User: How can a small helical binder cover a site where greasy side chains lie right beside charged ones? The target is the MPN domain of UPF0758 protein HEAR2468, from Herminiimonas arsenicoxydans.

Target sequence: ALNSPQAVKQYLQLLLSGRAYESFVILFLDVKNRLIVCDEMFRGTLTHTSVYPREIVKAALGHNAASVILAHNHPSGTPEPSAADQTLTQALKQALMLIDVRVLDHFVVAGKQVYSFAEQGQL

Starting 69-residue minibinder: SDEEMRAIYNQVAGGYVDVIRESKSPGIRRRARRLLARVVREAPQYFTPEQMAVLIGYVTSELKEIEAQ

Co-folded model of the target and the binder:
Amino acid sequence: ALNSPQAVKQYLQLLLSGRAYESFVILFLDVKNRLIVCDEMFRGTLTHTSVYPREIVKAALGHNAASVILAHNHPSGTPEPSAADQTLTQALKQALMLIDVRVLDHFVVAGKQVYSFAEQGQL
Amino acid sequence: SDEEMRAIYNQVAGGYVDVIRESKSPGIRRRARRLLARVVREAPQYFTPEQMAVLIGYVTSELKEIEAQ
Repeated sequence: ALNSPQAVKQYLQLLLSGRAYESFVILFLDVKNRLIVCDEMFRGTLTHTSVYPREIVKAALGHNAASVILAHNHPSGTPEPSAADQTLTQALKQALMLIDVRVLDHFVVAGKQVYSFAEQGQL
Repeated sequence: SDEEMRAIYNQVAGGYVDVIRESKSPGIRRRARRLLARVVREAPQYFTPEQMAVLIGYVTSELKEIEAQ
């Protein structure tokens, strides 16, 4: 069950830590904050990859999601988000708001460390 | 910026059209139609009248094709 921020962080660490490549995943949640599905929206080589709002909106509507949690990893081991990560987060928030889907947080996993946009006031 | 918001609105409208075309769920299609209507209603705050004509032309053309099926 993903019923606390700590449970979510532990799940994402298991899923994403140790990967040699950057992955962007979305946890699609129902109205009771239960996990519907975890989709890997893209995976790239060791370079930064693009996430397209059109595809995220399609997925959220298709899953009938009420909210999402965004996550990706930094193979470098540095948990702090880049400026590009922050820009992407805001673009996705705006796109999902148009379909009444709330972004609850964006987590960055780097080894044992997990950065939360919400906890840092950056969401 | 207005340019960034227009890009988001165009992307989102495309996504709604895709869902209306592709979804097997009447409920999801209805929701997508309502949200598409809201996007078109709100777009003038970021779109010029000429840009609105392009967006509306796209949406109406796509919906007409879907209904012809």

Advisor: It has to bury the nonpolar surface while leaving the charges with water or a partner. Here the binder's first two helices lie against the target's Val57, Leu61, Ala95, Leu98 and Ile99, with target Arg54, Lys58 and Asp100 alongside. All structures and outcomes discussed here are computed, not measured. Each step mutates the incumbent, the best design so far, and is compared with it.

User: What does Ile8 to Val do in the first helix?

Advisor: It is predicted to be neutral, so the starting design stays. Valine keeps contact with target Gln94 and Ala95 but no longer reaches Ala91, which suggests that this contact is dispensable.

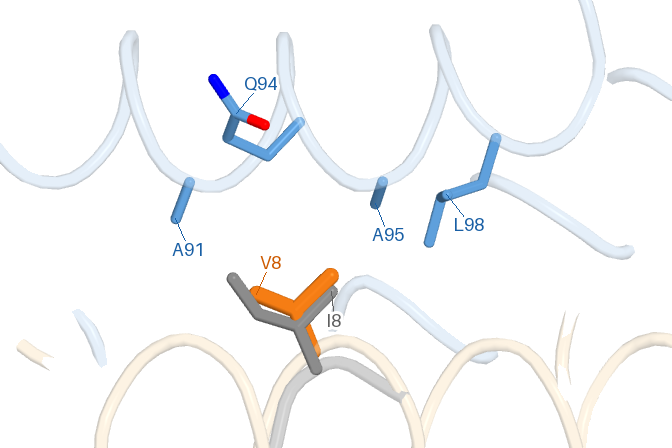
Ile8 to Val beside target Ala91, Gln94, Ala95 and Leu98, with the old side chain gray, the new one orange and target residues blue. Dashes in these pictures mark polar contacts in a single prediction; the text follows the consensus of the predictions, so the two can differ.

User: And Val12 to Ala with Glu22 to Leu?

Advisor: That design is predicted to bind more weakly and is dropped. Val12 rests against target Ala95 and Leu98, while Glu22 pairs with target Lys58. The variant has no reliable placement, and either reduced packing or the missing charge could be responsible.

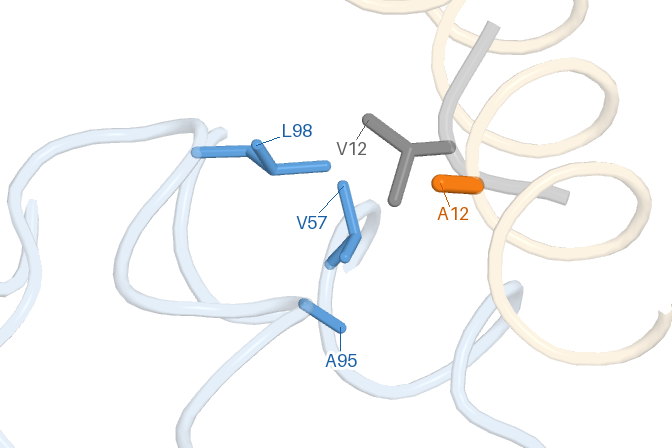
Val12 to Ala, with target Val57, Ala95 and Leu98.

User: What about Arg41 to Lys in the second helix?

Advisor: By the model, it is far more likely to bind, and it becomes the incumbent. Neither side chain touches the target consistently. Binder Leu35 gains contact with target Leu61, and binder Tyr16 loses its hydrogen bond to the target's Leu98 backbone, but these shifts do not explain so large a gain.

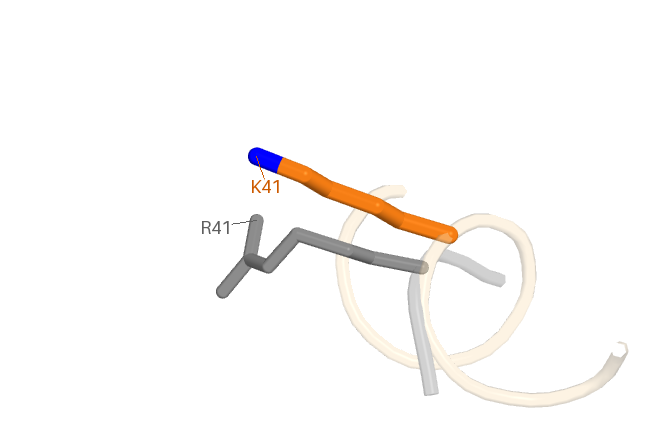
Arg41 to Lys, with no target residue near enough to draw.

User: Suppose Tyr16 goes to Trp and Glu22 to Ile.

Advisor: Predicted binding is much weaker, and neither is kept. Tyr16 lies on target Leu61 and Ile99, where a larger ring may not fit, and isoleucine cannot replace the salt bridge to target Lys58. With no trustworthy pose, this step cannot separate the two effects.

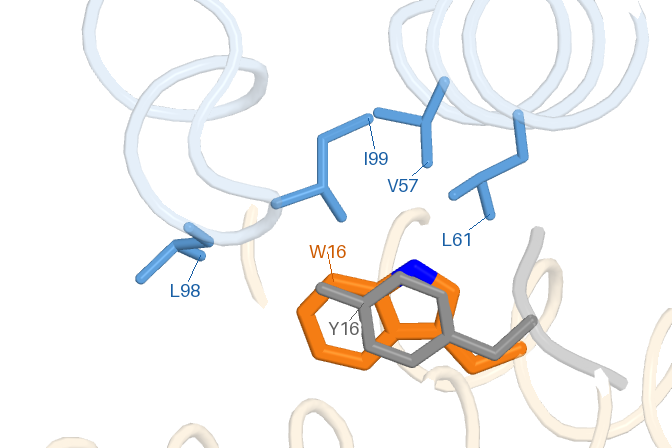
Tyr16 to Trp, with target Val57, Leu61, Leu98 and Ile99.

User: How do Val19 to Trp and Arg38 to Ile fare?

Advisor: The pair is predicted to be strongly deleterious and is discarded. Val19 sits against target Lys58 and Leu61, while Arg38 bonds to the target's Leu98 backbone and Asp100 carboxylate. Tryptophan may crowd its site, and isoleucine can make neither polar link, though the variant's position is uncertain.

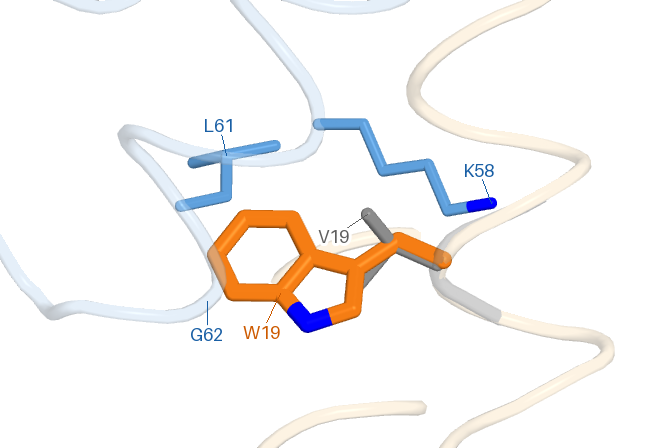
Val19 to Trp, laid onto the earlier design's pose, with target Lys58, Leu61 and Gly62.

User: What of Asp18 to Asn with Ile28 to Gln?

Advisor: The model makes this variant far less likely to bind, so the incumbent stands. Asp18 forms a salt bridge with target Arg54, and Ile28 covers target Gly62. No dependable complex emerges; removing the charge or making a nonpolar contact polar could each be costly.

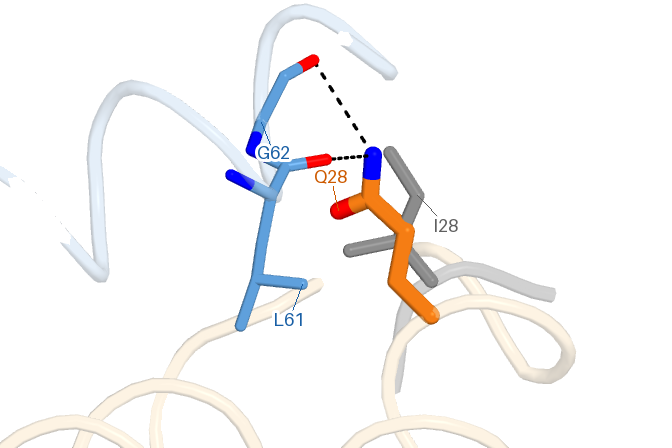
Ile28 to Gln, with target Leu61 and Gly62.

User: And Asp18 to Ser with Leu35 to Tyr?

Advisor: They are predicted to weaken binding and are set aside. Tyrosine keeps leucine's contacts with target Leu61 and Ile99 and adds hydrogen bonds to Asp100 and the Ile99 backbone. However, serine loses the bridge to target Arg54, and binder Arg31 trades target Leu61 and Ile99 for Asn64. The new bonds apparently do not repay the losses.

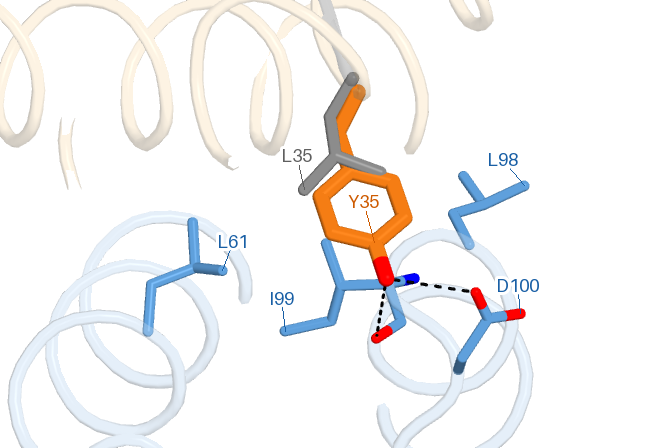
Leu35 to Tyr, with target Leu61, Leu98, Ile99 and Asp100.

User: In the third helix, what about Gly57 to Lys and Glu67 to Tyr?

Advisor: This design is predicted to bind much more tightly, and both mutations join Lys41 in the incumbent. Neither position holds a target contact before or after. Binder Val12 even loses target Val57, and binder Arg38 its bridge to Asp100, so contacts do not explain the gain. Replacing glycine might steady the helix, but neither mutation is tested alone.

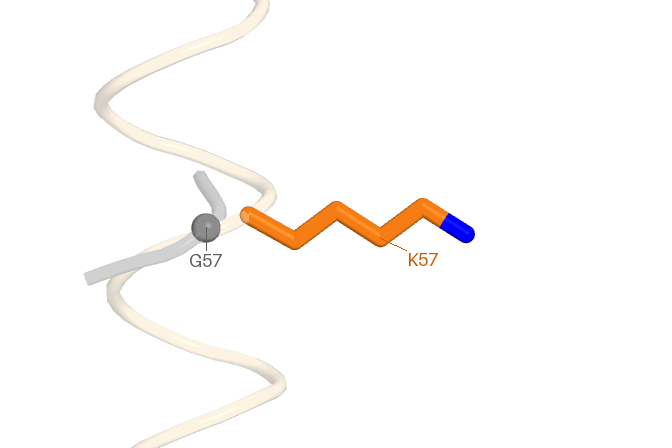
Gly57 to Lys, with no target residue close enough to show.

User: What happens with Gln11 to Leu?

Advisor: It is predicted to be severely deleterious, and glutamine stays. Gln11 lies against target Pro53 and Arg54 and hydrogen-bonds to the Arg54 backbone. Leucine's side chain cannot make that bond, which may be why the variant finds no convincing pose.

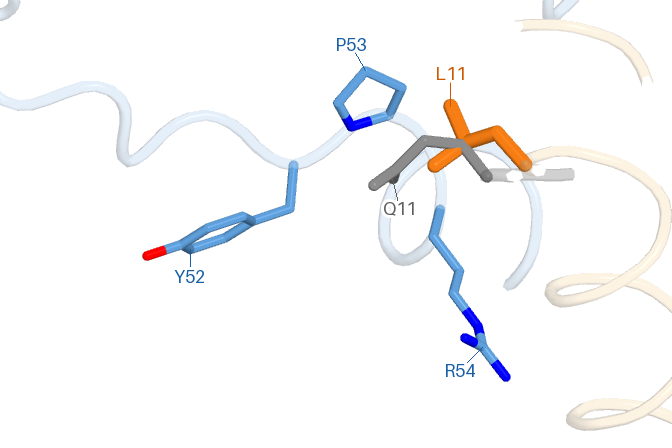
Gln11 to Leu, with target Tyr52, Pro53 and Arg54.

User: And Glu22 to Ile by itself?

Advisor: Binding is far less likely, by the model, so it is rejected. The salt bridge to target Lys58 becomes impossible, and the binder cannot be placed reliably. The cause could be the lost charge pair or the arrival of a greasy, beta-branched residue at a polar helical position.

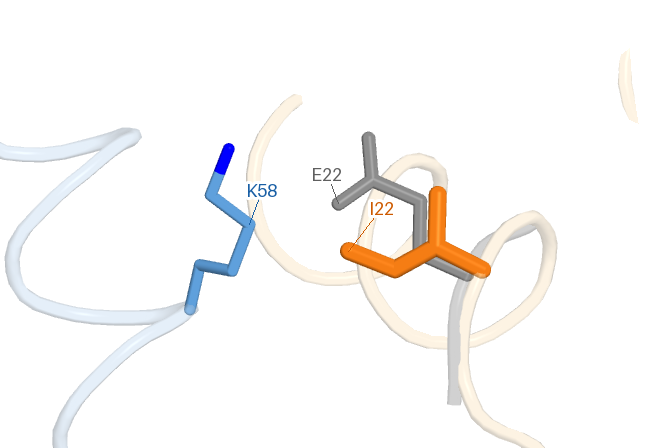
Glu22 to Ile, with target Lys58.

User: What does Ile28 to Val do?

Advisor: It is predicted to bind much more weakly, and isoleucine is retained. Target Gly62 has no side chain, so its partner must supply the reach. Valine may be too short, although there is no dependable pose to confirm that.

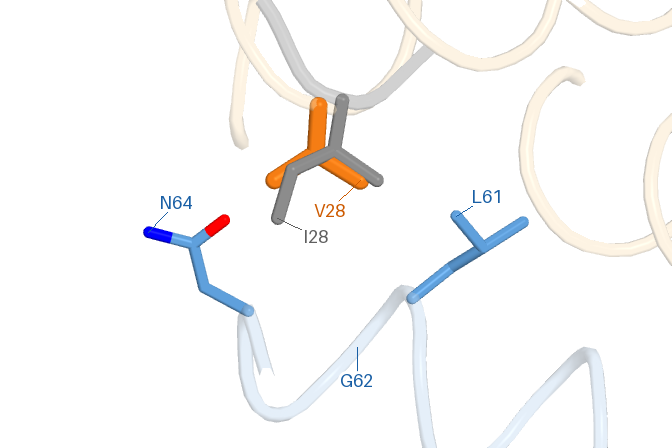
Ile28 to Val, with target Leu61, Gly62 and Asn64.

User: How about Gly14 to Asp?

Advisor: The prediction is strongly deleterious, leaving the incumbent unchanged. Gly14 only grazes target Arg54. An acid might seem a natural partner for arginine, yet no clear pose results. Perhaps the carboxylate fits poorly or repels the binder's own Asp18, a turn away.

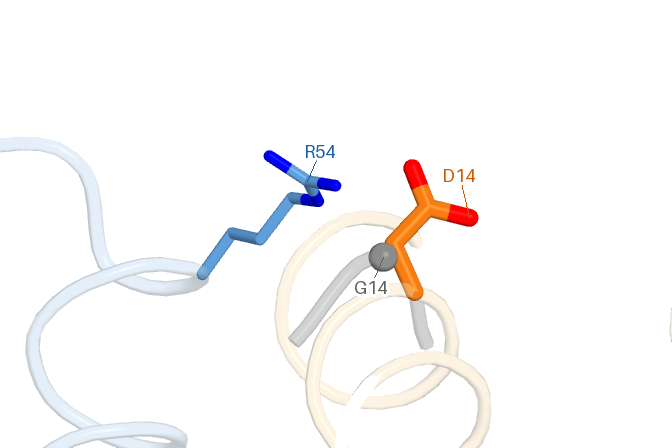
Gly14 to Asp, with target Arg54.

User: What comes of Ser1 to Arg with Tyr16 to Leu?

Advisor: The pair is predicted to bind more tightly, and both enter the incumbent. Position 1 has no lasting target contact either way. Leucine only brushes target Val57, Leu61 and Ile99, where tyrosine packs, and binder Leu35 loses Leu61. Meanwhile, binder Val12 regains target Val57, Asp18 bridges to target Lys58, and Ile28 reaches target Asn64. A smaller residue may let its neighbors settle, but the credit belongs to the pair.

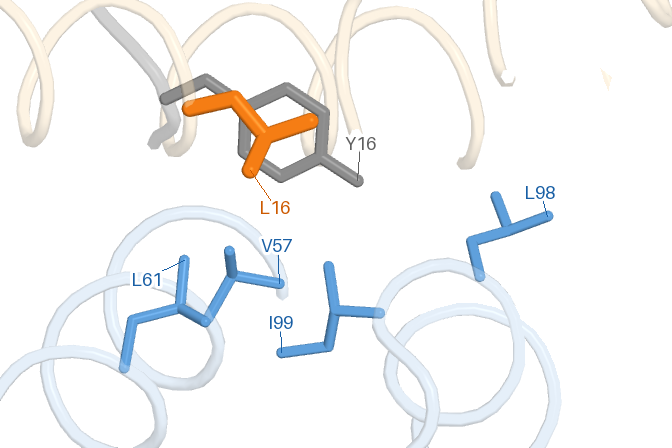
Tyr16 to Leu, with target Val57, Leu61, Leu98 and Ile99.

User: And Arg31 to Leu?

Advisor: Predicted binding is about the same, so arginine remains. Leucine gives up the hydrogen bond to the target's Ile99 backbone and merely skims Leu61, where arginine packs. Those interactions therefore appear nonessential.

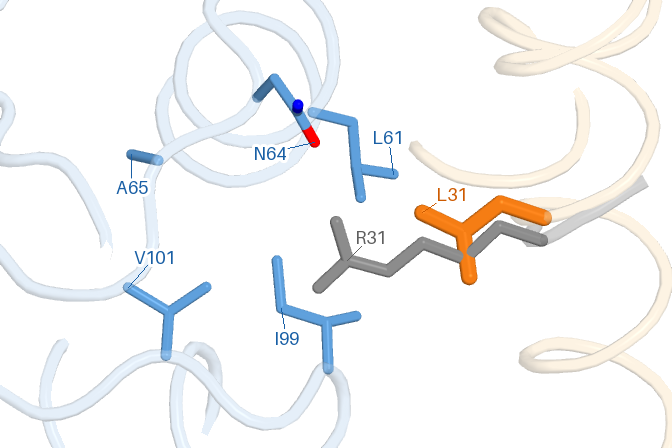
Arg31 to Leu, with target Leu61, Asn64, Ala65, Ile99 and Val101.

User: What about Glu22 to Lys with Ile28 to Leu?

Advisor: This step is predicted to be neutral and is not carried forward. Lys22 has no stable target partner, Leu28 shifts from target Gly62 and Asn64 to Leu61, and binder Val19 loses Leu61. The bridge from Glu22 to target Lys58 thus seems expendable here, unless Leu28 compensates. The earlier result with Ile22 may owe more to isoleucine itself.

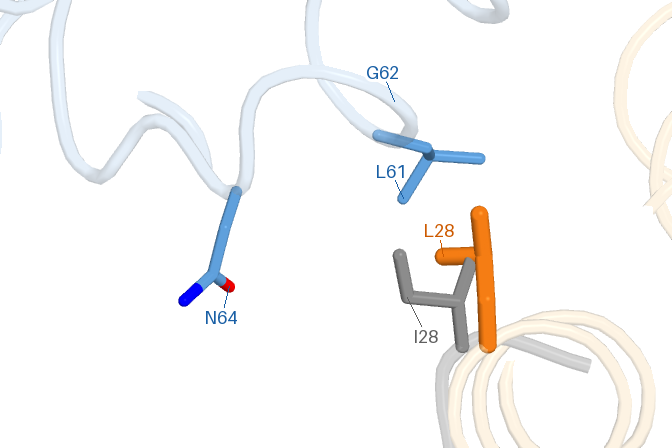
Ile28 to Leu, with target Leu61, Gly62 and Asn64.

User: How does Gly14 to Ala fare?

Advisor: By the model, it is about as likely to bind, and glycine stays. The added methyl turns a glancing touch on target Arg54 into packing. There seems to be room for a small side chain, pointing to aspartate's charge or greater size as its problem.

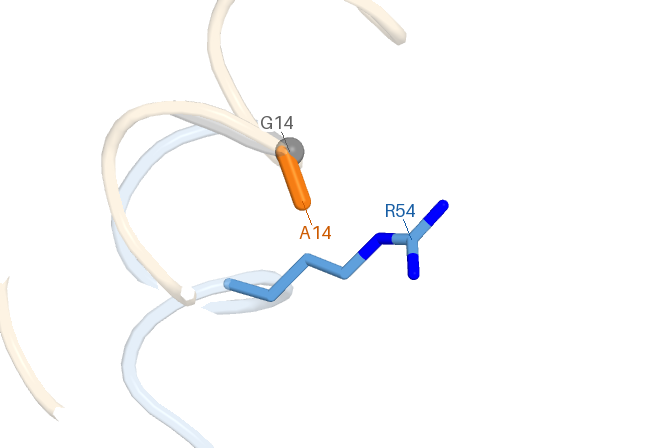
Gly14 to Ala, with target Arg54.

User: And Asp2 to Asn?

Advisor: It is predicted to be neutral and is not adopted. Neither residue engages the target steadily, and binder Val12 loses target Val57 without evident cost.

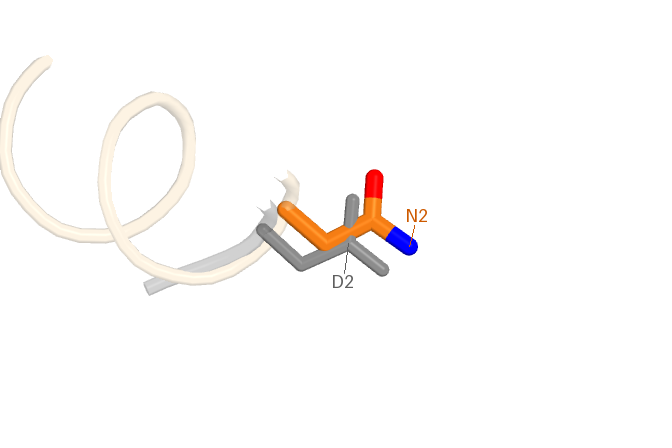
Asp2 to Asn, with no target residue within drawing range.

User: What if Gly14 to Ala comes with Gly15 to Glu?

Advisor: The design is predicted to bind far more weakly and is rejected. Glutamate presses on target Arg54, Val57 and Lys58, which Gly15 only skirts. Binder Ala14 has no steady contact, Val12 loses target Val57, and Asp18 loses both packing and its salt bridge with target Lys58. Since Ala14 alone is neutral, Glu15 is the likely cause, perhaps by wedging the helix away.

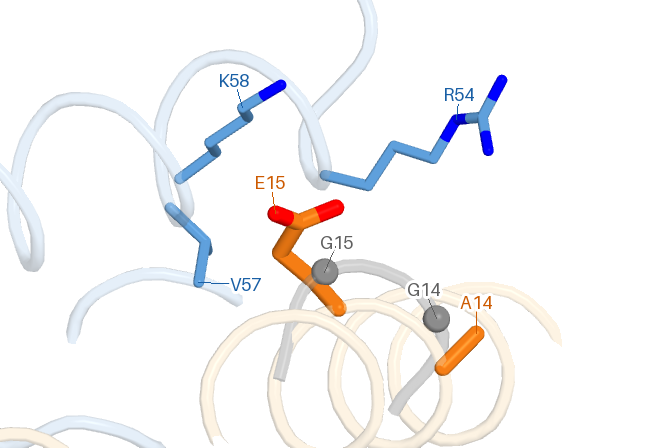
Gly15 to Glu and Gly14 to Ala, with target Arg54, Val57 and Lys58.

User: Which design is best overall?

Advisor: The incumbent carrying Ser1 to Arg, Tyr16 to Leu, Arg41 to Lys, Gly57 to Lys and Glu67 to Tyr. It is predicted to bind far more tightly than the start, with a confidently modelled interface.

Final sequence: RDEEMRAIYNQVAGGLVDVIRESKSPGIRRRARRLLARVVKEAPQYFTPEQMAVLIKYVTSELKEIYAQ

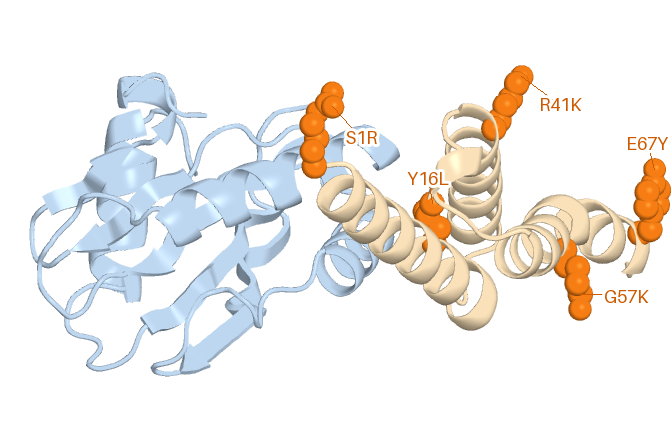
The whole final complex, with the target pale blue, the binder pale orange and side chains that differ from the start as orange spheres.

User: So what does this target want from a binder?

Advisor: The predictions favor a nonpolar face of moderately sized side chains. Binder Ile8, Tyr9 and Val12 cover the target's Ala95 and Leu98 patch, Val19 meets target Leu61, and Leu35 meets target Ile99. Binder position 28 suits isoleucine, and apparently leucine, over the shorter valine.

Around that face, they favor Gln11 bonding to the target's Arg54 backbone and Asp18 pairing with target Arg54 and Lys58. Binder Arg38 bonds to the target's Leu98 backbone and again bridges to Asp100 in the final model. Of these three, only Gln11 is tested alone. Position 22 seems to prefer a long, charged side chain.

The predictions argue against acids at binder positions 14 and 15, where small residues fit, and against greasy residues at 11 and 22. Tryptophan at 16 or 19 is also suspect, though only from paired mutations. Positions away from the interface deserve attention too, since the largest predicted gains arise there, for reasons the contacts do not reveal.